The target was a STAS domain-containing protein from an unclassified Streptomyces.

Target sequence: MANDETAPPPIPVIRPSGDLDLHTISPFAAELQQLCTQHSAVIVDLAGVTFGDSMFLNQIIAAEKLTDLRLINIPEVIDRVFALTTMYDILTIYPTLQAARNNPPRSGDMG

Starting nanobody sequence, numbered sequentially along the chain: DVQLQASGGGSVQAGGSLRLSCVASQNIPSNTAMGWYRQVPGSQRERVALIGKFATVYAGSVEGRFTISRDNAKNSIYLQMNNLKPEDSAVYYCRANYRGDYWGQGTQVTVSS

The two are predicted to dock like this:
Amino acid sequence: MANDETAPPPIPVIRPSGDLDLHTISPFAAELQQLCTQHSAVIVDLAGVTFGDSMFLNQIIAAEKLTDLRLINIPEVIDRVFALTTMYDILTIYPTLQAARNNPPRSGDMG
Amino acid sequence: DVQLQASGGGSVQAGGSLRLSCVASQNIPSNTAMGWYRQVPGSQRERVALIGKFATVYAGSVEGRFTISRDNAKNSIYLQMNNLKPEDSAVYYCRANYRGDYWGQGTQVTVSS
Repeated sequence: MANDETAPPPIPVIRPSGDLDLHTISPFAAELQQLCTQHSAVIVDLAGVTFGDSMFLNQIIAAEKLTDLRLINIPEVIDRVFALTTMYDILTIYPTLQAARNNPPRSGDMG
Repeated sequence: DVQLQASGGGSVQAGGSLRLSCVASQNIPSNTAMGWYRQVPGSQRERVALIGKFATVYAGSVEGRFTISRDNAKNSIYLQMNNLKPEDSAVYYCRANYRGDYWGQGTQVTVSS
């Protein structure tokens, strides 16, 4: 039913998996940067990520500066890194994909 | 939108205890990060404690004295503050990183010598 409920514009989702480090980061980094330049919001689904180091954190920080970056499904290894750093002060976390897609873009509201 | 209601502040002598409460207007899933922050006039807010889905972290100045906890059935987080010191005096704010960045209105804690 195409018009039974008004939905926001599709927000692209990127789903990296495995370790995200010097040897593996390039495909994720390239796709993420492309999406961030093309869209006012981007969803990153981290459920499949098993490791993230400073390369991963730098990509997330860069993306947050370019677009309304929305994170879902934070695995334990990433939760610990985010909690031990300032990332939870910067990043926006959503409980589900549906919640991340249904929230309006947050341009200009940097708290 | 989520609204956060912080309470439990007050005046206490050094060495005393207080328990802050923060109630959300709707369920806040346990897979989101919530925390307590404090601010002295003229300074930036500082993070005091954070509780994520898996991790709990504290500022060094409060570790061992403060405990953050979460009760999802009551849509609440708490901050148990023991052995309070005058330098803990501040407005304490709760924060939820849930579908956006939401802050409570704050509750004043005043610790006298």

All structures and binding outcomes described here were predicted by computation, and none was measured in an assay.

## Variant 1: F54->L

In the starting design, which served as the first baseline, F54 of the binder's CDR2 lay against target residues P75, E76 and D79, and its backbone hydrogen-bonded to D79. Upon F54->L, the complex was predicted to form less readily. No reliable binding arrangement emerged. Leucine is hydrophobic but smaller and not flat, so it probably covered this end of the target helix less well than the aromatic ring.

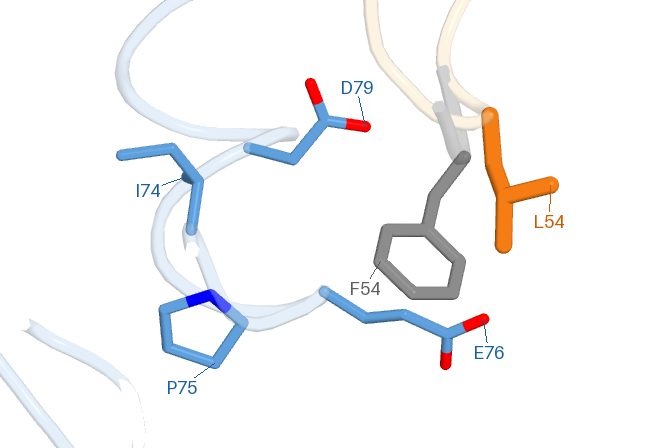
F54->L is shown near target residues P75, E76 and D79, with the old side chain in gray, the new one in orange and the target's residues in blue. Here and below, any dashes link polar atoms that lie close in one sampled model; the text counts only contacts that most of the models share.

## Variant 2: N97->I

N97, in the binder's CDR3, hydrogen-bonded to the target backbone at Y88, L91 and I93 and rested against T92 and I93. The N97->I variant underperformed the baseline in predicted binding and could not be placed on the target with confidence. An asparagine amide both donates and accepts hydrogen bonds, whereas isoleucine's side chain does neither, so the target's backbone groups were probably left without partners.

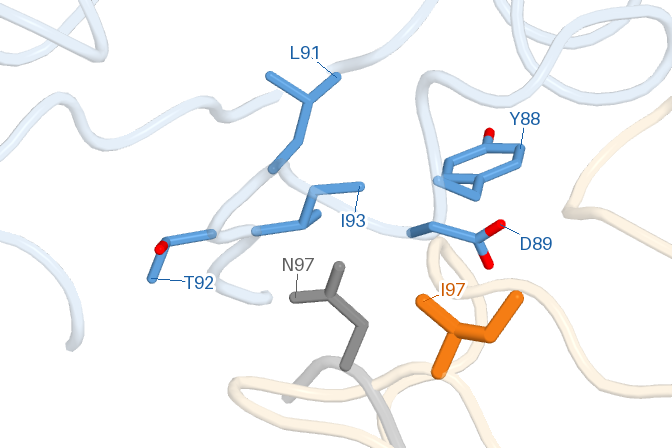
N97->I is shown with target residues Y88, L91, T92 and I93.

## Variant 3: A55->H

The binder's A55, in CDR2, touched target R80 and formed a backbone hydrogen bond to D79. The prediction for A55->H was a probable loss in affinity. The bound geometry was uncertain, leaving no new contacts to interpret. A bulky, rigid imidazole ring may have been difficult to accommodate so close to the target helix.

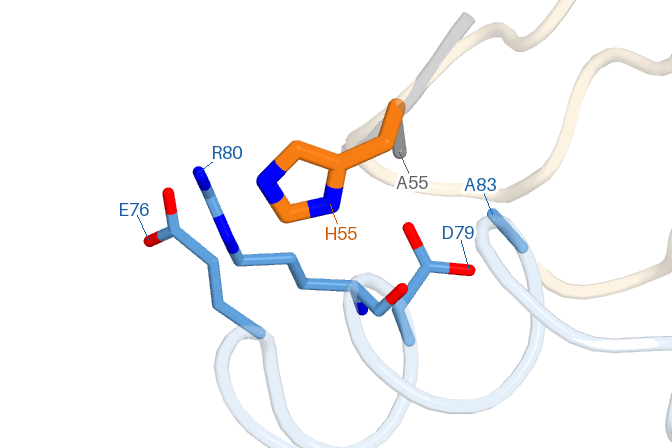
A55->H is shown with target residues D79, R80 and A83.

## Variant 4: G52->Y

The mutation G52->Y was examined at a CDR2 position where the binder only grazed target D79. Predicted binding was diminished, and no dependable model of the complex resulted. Glycine's sparse contact did not necessarily mean that much room was available, and tyrosine was probably too large for the space between the loop and the target.

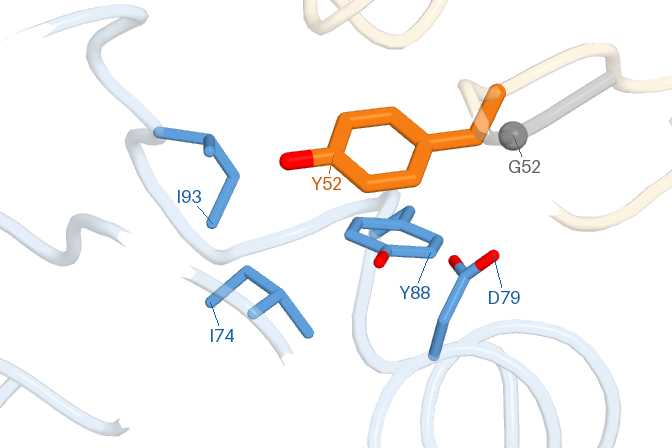
G52->Y is shown with target residues I74, D79, Y88 and I93.

## Variant 5: N97->L

N97->L replaced the binder amide that bonded to the backbone of target Y88, L91 and I93. According to the model, it probably left the binder holding the target less tightly. Its position on the target was unresolved. Leucine approximates the size and branching of asparagine, which suggested that shape alone could not substitute for the polar atoms.

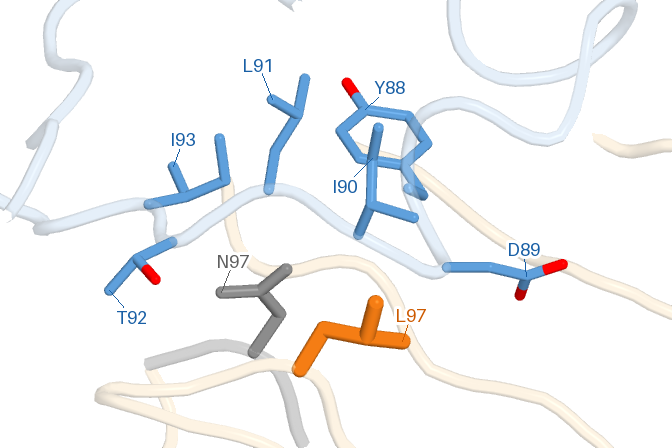
N97->L is shown with target residues Y88, L91, T92 and I93.

## Variant 6: Y98->Q

The binder's Y98, in CDR3, leaned on target P95. For the Y98->Q variant, predicted affinity stayed about level with the baseline. Glutamine only brushed target I93, and the neighboring binder residue R99 lost its contact with target A99. Aromatic rings often pair well with proline, but this pairing apparently contributed little. The mutation was not retained.

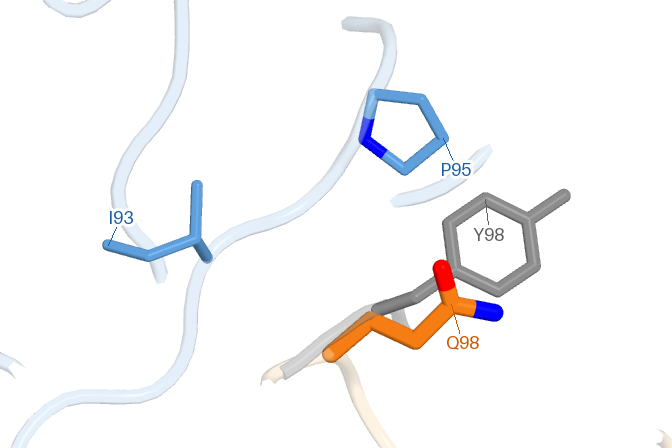
Y98->Q is shown with target residues I93 and P95.

## Variant 7: R95->N

The binder's R95, in CDR3, lay against target D89, formed a salt bridge with it and hydrogen-bonded to the backbone of Y88 and D89. Upon R95->N, the modelled complex formed less readily, with no well-defined arrangement. Asparagine can make hydrogen bonds, but it probably lacked both the reach and the positive charge needed to engage this acidic site.

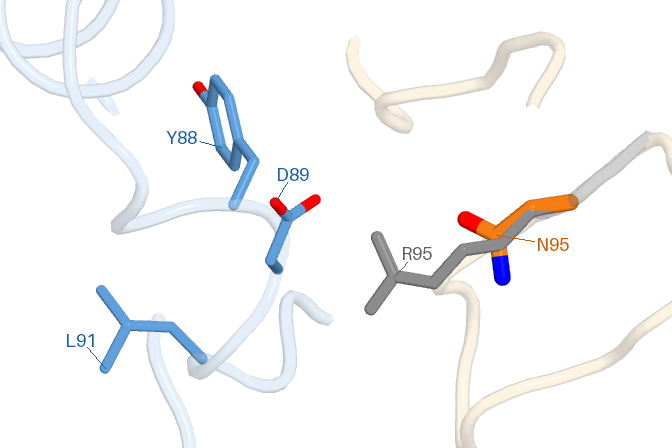
R95->N is laid onto the earlier design's pose, beside target residues Y88, D89 and L91.

## Variant 8: N97->F

N97->F put an aromatic ring in place of the binder side chain that linked the target backbone at Y88, L91 and I93. In predicted binding, this variant fell short of the baseline. No convincing complex was obtained. The added hydrophobic surface seemingly could not compensate for the missing hydrogen bonds, and the ring may also have crowded the site.

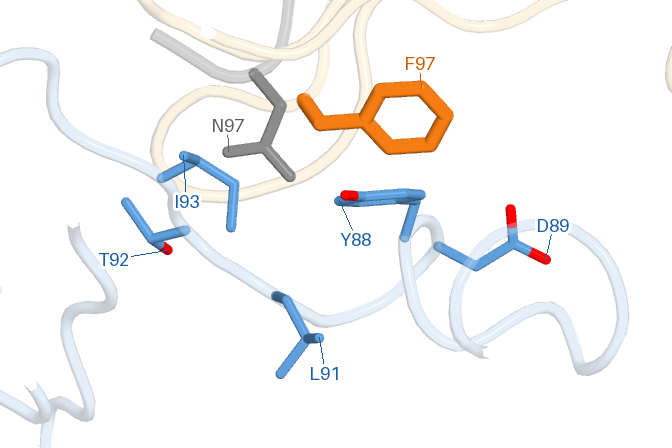
N97->F is shown with target residues Y88, L91, T92 and I93.

## Variant 9: N31->M

N31, in the binder's CDR1, contacted target P95 and hydrogen-bonded to its backbone. The computed result for N31->M was probably no real difference in affinity. Methionine made no persistent contact with the target, so the original interactions appeared dispensable. A hydrogen bond at the edge of an interface often gains little over one made with water. The baseline was kept.

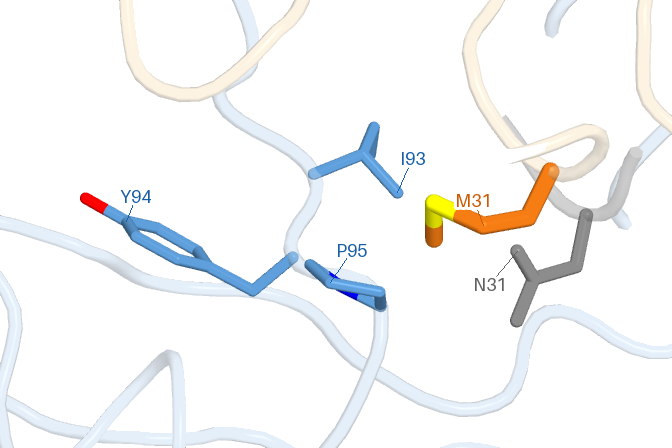
N31->M is shown with target residues I93, Y94 and P95.

## Variant 10: N97->P

With N97->P, proline was examined at the binder position that bonded to the main chain of target Y88, L91 and I93. Modelled binding was reduced, and the binder found no clear placement. Proline removes the side-chain amide and the backbone NH while restricting the chain's geometry, so it may have distorted CDR3 as well as eliminating the hydrogen bonds.

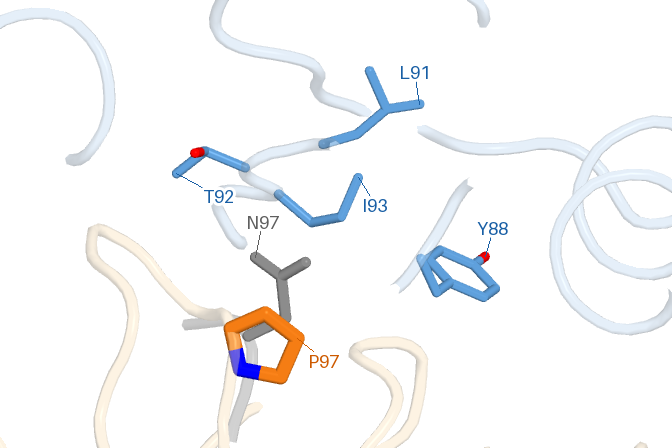
N97->P is laid onto the earlier design's pose, beside target residues Y88, L91, T92 and I93.

## Variant 11: G100->L

The binder's G100, in CDR3, made only glancing contact with target T92 and Y94. G100->L was predicted to leave the binder probably attached less tightly. The resulting complex was too uncertain to interpret. Leucine may have crowded the target strand, or the loop may have required a backbone conformation that glycine adopts more easily.

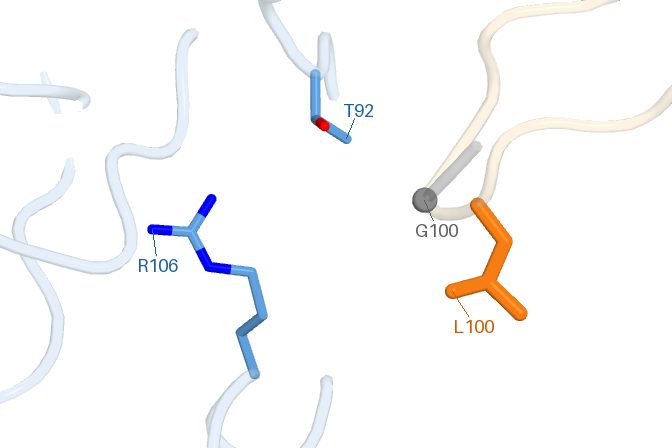
G100->L is shown with target residues T92 and R106.

## Variant 12: A33->V

A33, in the binder's CDR1, sat against target Y88. For the A33->V variant, predicted affinity rose relative to the baseline. Valine still met Y88, and its additional methyl groups probably made a snugger fit against the ring. Elsewhere, the backbone of binder K53 gained a hydrogen bond to target D79, while binder N31 lost its interactions with target P95, consistent with their apparent dispensability. This variant became the baseline.

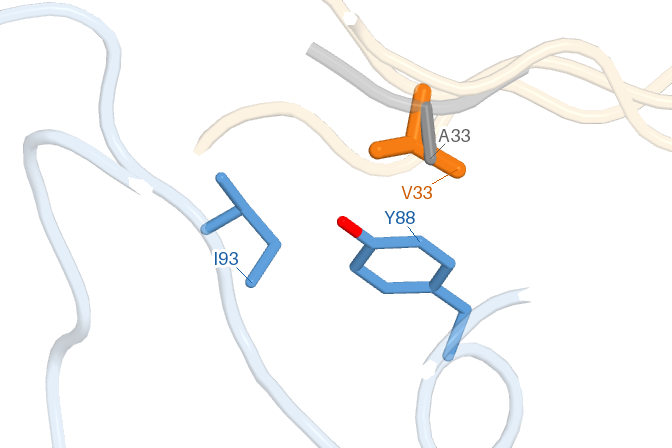
A33->V is shown with target residues Y88 and I93.

## Variant 13: R99->M

In the new baseline, R99 of the binder's CDR3 formed a backbone-to-backbone hydrogen bond with target I93 and lay against Y94. Upon R99->M, the complex was predicted to form far more readily. Methionine preserved both interactions and also contacted target P95, A99 and N103, although the bond from binder K53 to target D79 disappeared. A flexible, uncharged chain probably settled into this largely nonpolar patch more easily than arginine, whose charge is costly to remove from water. R99->M was carried forward with A33->V.

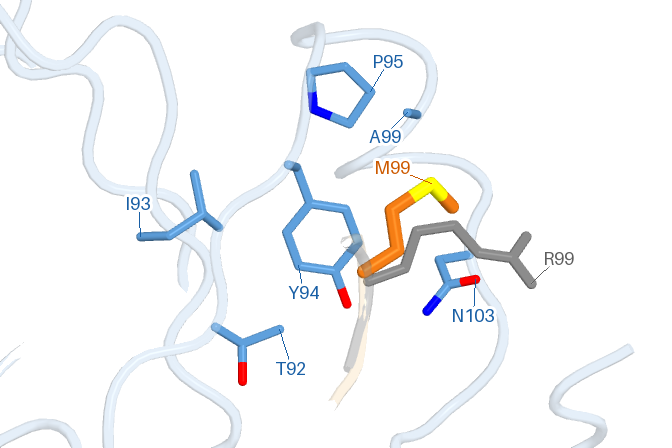
R99->M is shown with target residues I93, Y94, P95, A99 and N103.

## Variant 14: A55->E

The binder's A55 now touched target D79 and R80, with its backbone still bonded to D79. The A55->E variant roughly paralleled the baseline in predicted binding. Glutamate kept the backbone bond and formed a salt bridge with target R80, but it also approached the negatively charged target E76. Attraction and repulsion may have offset each other. Unlike histidine in the earlier background, this flexible side chain was tolerated, but it was not adopted.

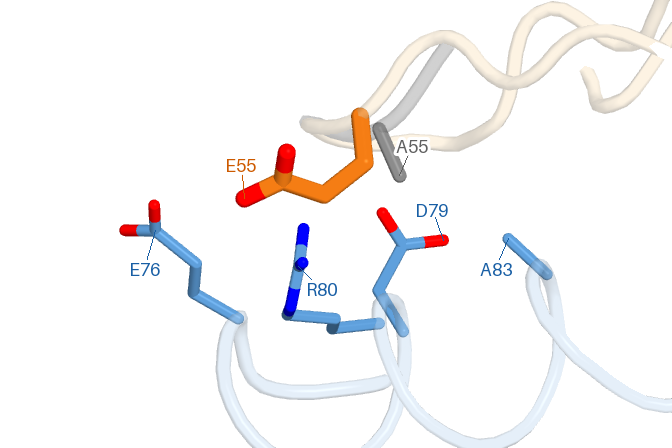
A55->E is shown with target residues E76, D79 and R80.

## Variant 15: Y98->H

Y98->H changed the binder ring that rested on target P95. The modelling indicated that affinity was probably little changed. Histidine maintained the contact with P95. Together with the glutamine variant, which had given up that contact at no evident cost, this suggested that position 98 was permissive. Tyrosine remained in the baseline.

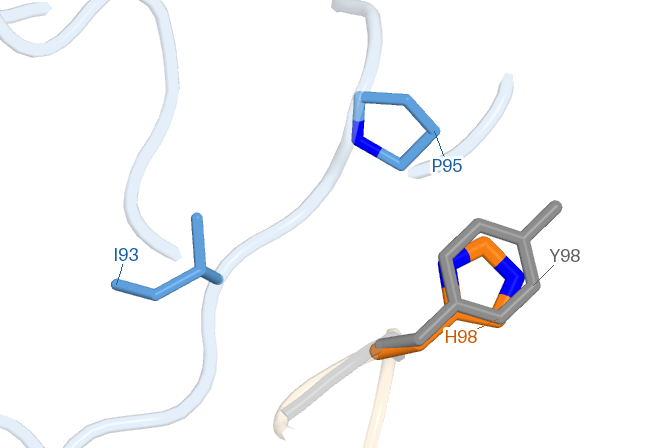
Y98->H is shown with target residues I93 and P95.

## Variant 16: N97->Y

N97->Y was examined in the current baseline, where the binder's asparagine still touched target I93 and bonded to the backbone of Y88, L91 and I93. Predicted binding was greatly diminished, and no credible bound structure emerged. Tyrosine has a polar hydroxyl, but at the far end of a large ring it probably could not reproduce the compact amide's geometry. Every replacement tried at this position had lost that amide and scored a predicted loss.

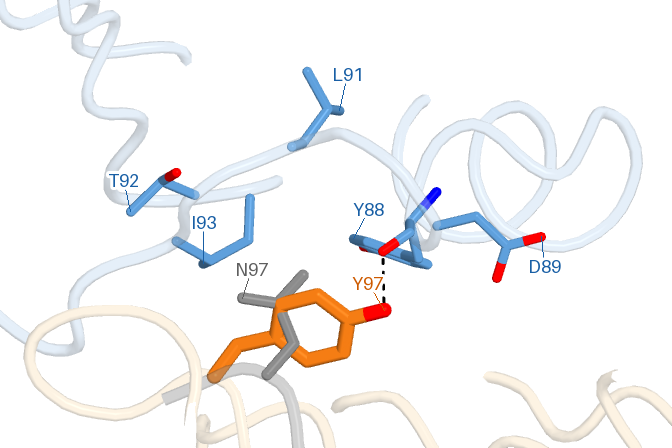
N97->Y is shown with target residues Y88, L91, T92 and I93.

## Variant 17: V33->K

The binder's V33 nestled against target Y88. In the model, V33->K probably left the binder holding the target far less tightly. The complex had no trustworthy geometry. Since alanine had been accepted here and valine favored, the likely explanation was that a long, charged side chain did not suit a confined, nonpolar contact.

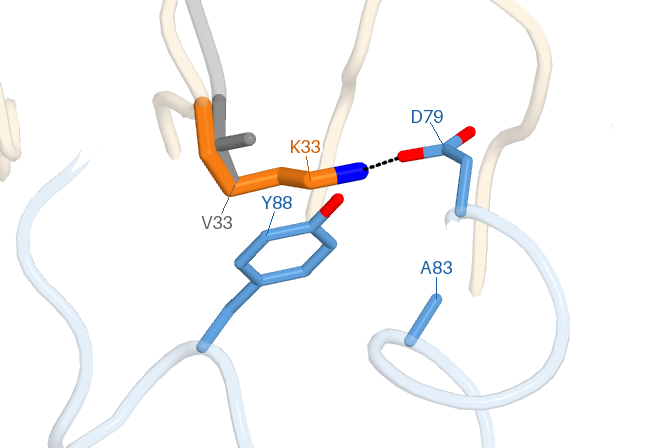
V33->K is shown with target residues D79, A83 and Y88.

## Variant 18: G52->S

The binder's G52 still lay just within reach of target D79. For the G52->S variant, predicted affinity rose sharply. Serine formed a hydrogen bond to D79. Nearby, the backbone of binder F54 gained a bond to target R80, while binder A55 lost its backbone bond to D79 and its packing against R80. The hydroxyl probably supplied the carboxylate with a partner in a space too small for tyrosine. G52->S joined the baseline.

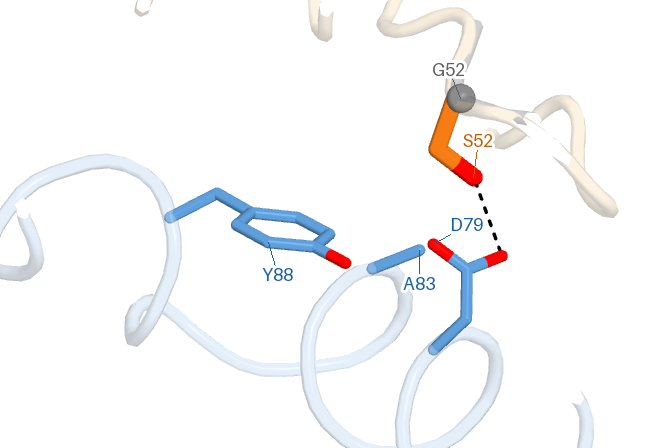
G52->S is shown with target residues D79, A83 and Y88.

## Variant 19: A55->T

With serine at position 52, the binder's A55 only skimmed target D79, R80 and A83. Upon A55->T, the complex was predicted to form about as readily as before. Threonine hydrogen-bonded to D79 through both its backbone and its side chain and rested on A83, but binder F54 lost its backbone bond to target R80. The loop may simply have exchanged one set of interactions for another of similar value. The mutation was not kept.

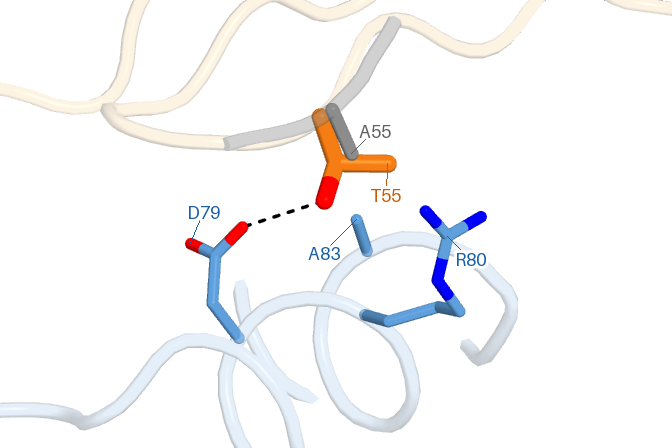
A55->T is shown with target residues D79, R80 and A83.

## The final design and the target's preferences

The best design overall carried A33->V + G52->S + R99->M. It was predicted to bind far better than the starting nanobody, and its interface was modelled with confidence.

Final sequence: DVQLQASGGGSVQAGGSLRLSCVASQNIPSNTVMGWYRQVPGSQRERVALISKFATVYAGSVEGRFTISRDNAKNSIYLQMNNLKPEDSAVYYCRANYMGDYWGQGTQVTVSS

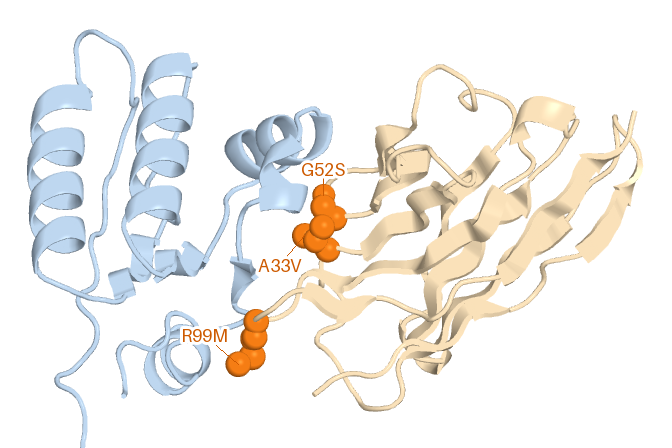
The whole final complex is shown with the target in pale blue, the binder in pale orange and the side chains that differ from the start as orange spheres.

Along the target's strand and the residues leading into it, the predictions favored precise polar contacts from CDR3. Binder position 97 called for asparagine to engage the backbone of target Y88, L91 and I93, and position 95 for the length and charge of arginine opposite target D89. At binder position 99, they favored a flexible, nonpolar methionine spread across target Y94, P95, A99 and N103, with its backbone bonded to I93.

On the helical side of the site, the predictions favored a compact hydrophobic valine at binder position 33 against target Y88, a small hydroxyl at 52 for target D79, and phenylalanine at 54 over target P75, E76 and D79. The binder's Y37 bonded to target D89, its R47 bonded to the backbone of A83 and T85, and its L50 and V57 covered the area around A83. Binder P29 met target P95. These supporting residues were never varied, so their importance remained untested.

Binder positions 31 and 98 tolerated the changes tried, and 55 accepted glutamate or threonine, all without predicted gain. The predictions argued against large side chains at binder positions 52 and 100, lysine at 33, histidine at 55, and loss of the ring at 54, the charge at 95 or the amide at 97. Overall, they favored preserving the polar anchors and fitting side chains of suitable size and polarity around them.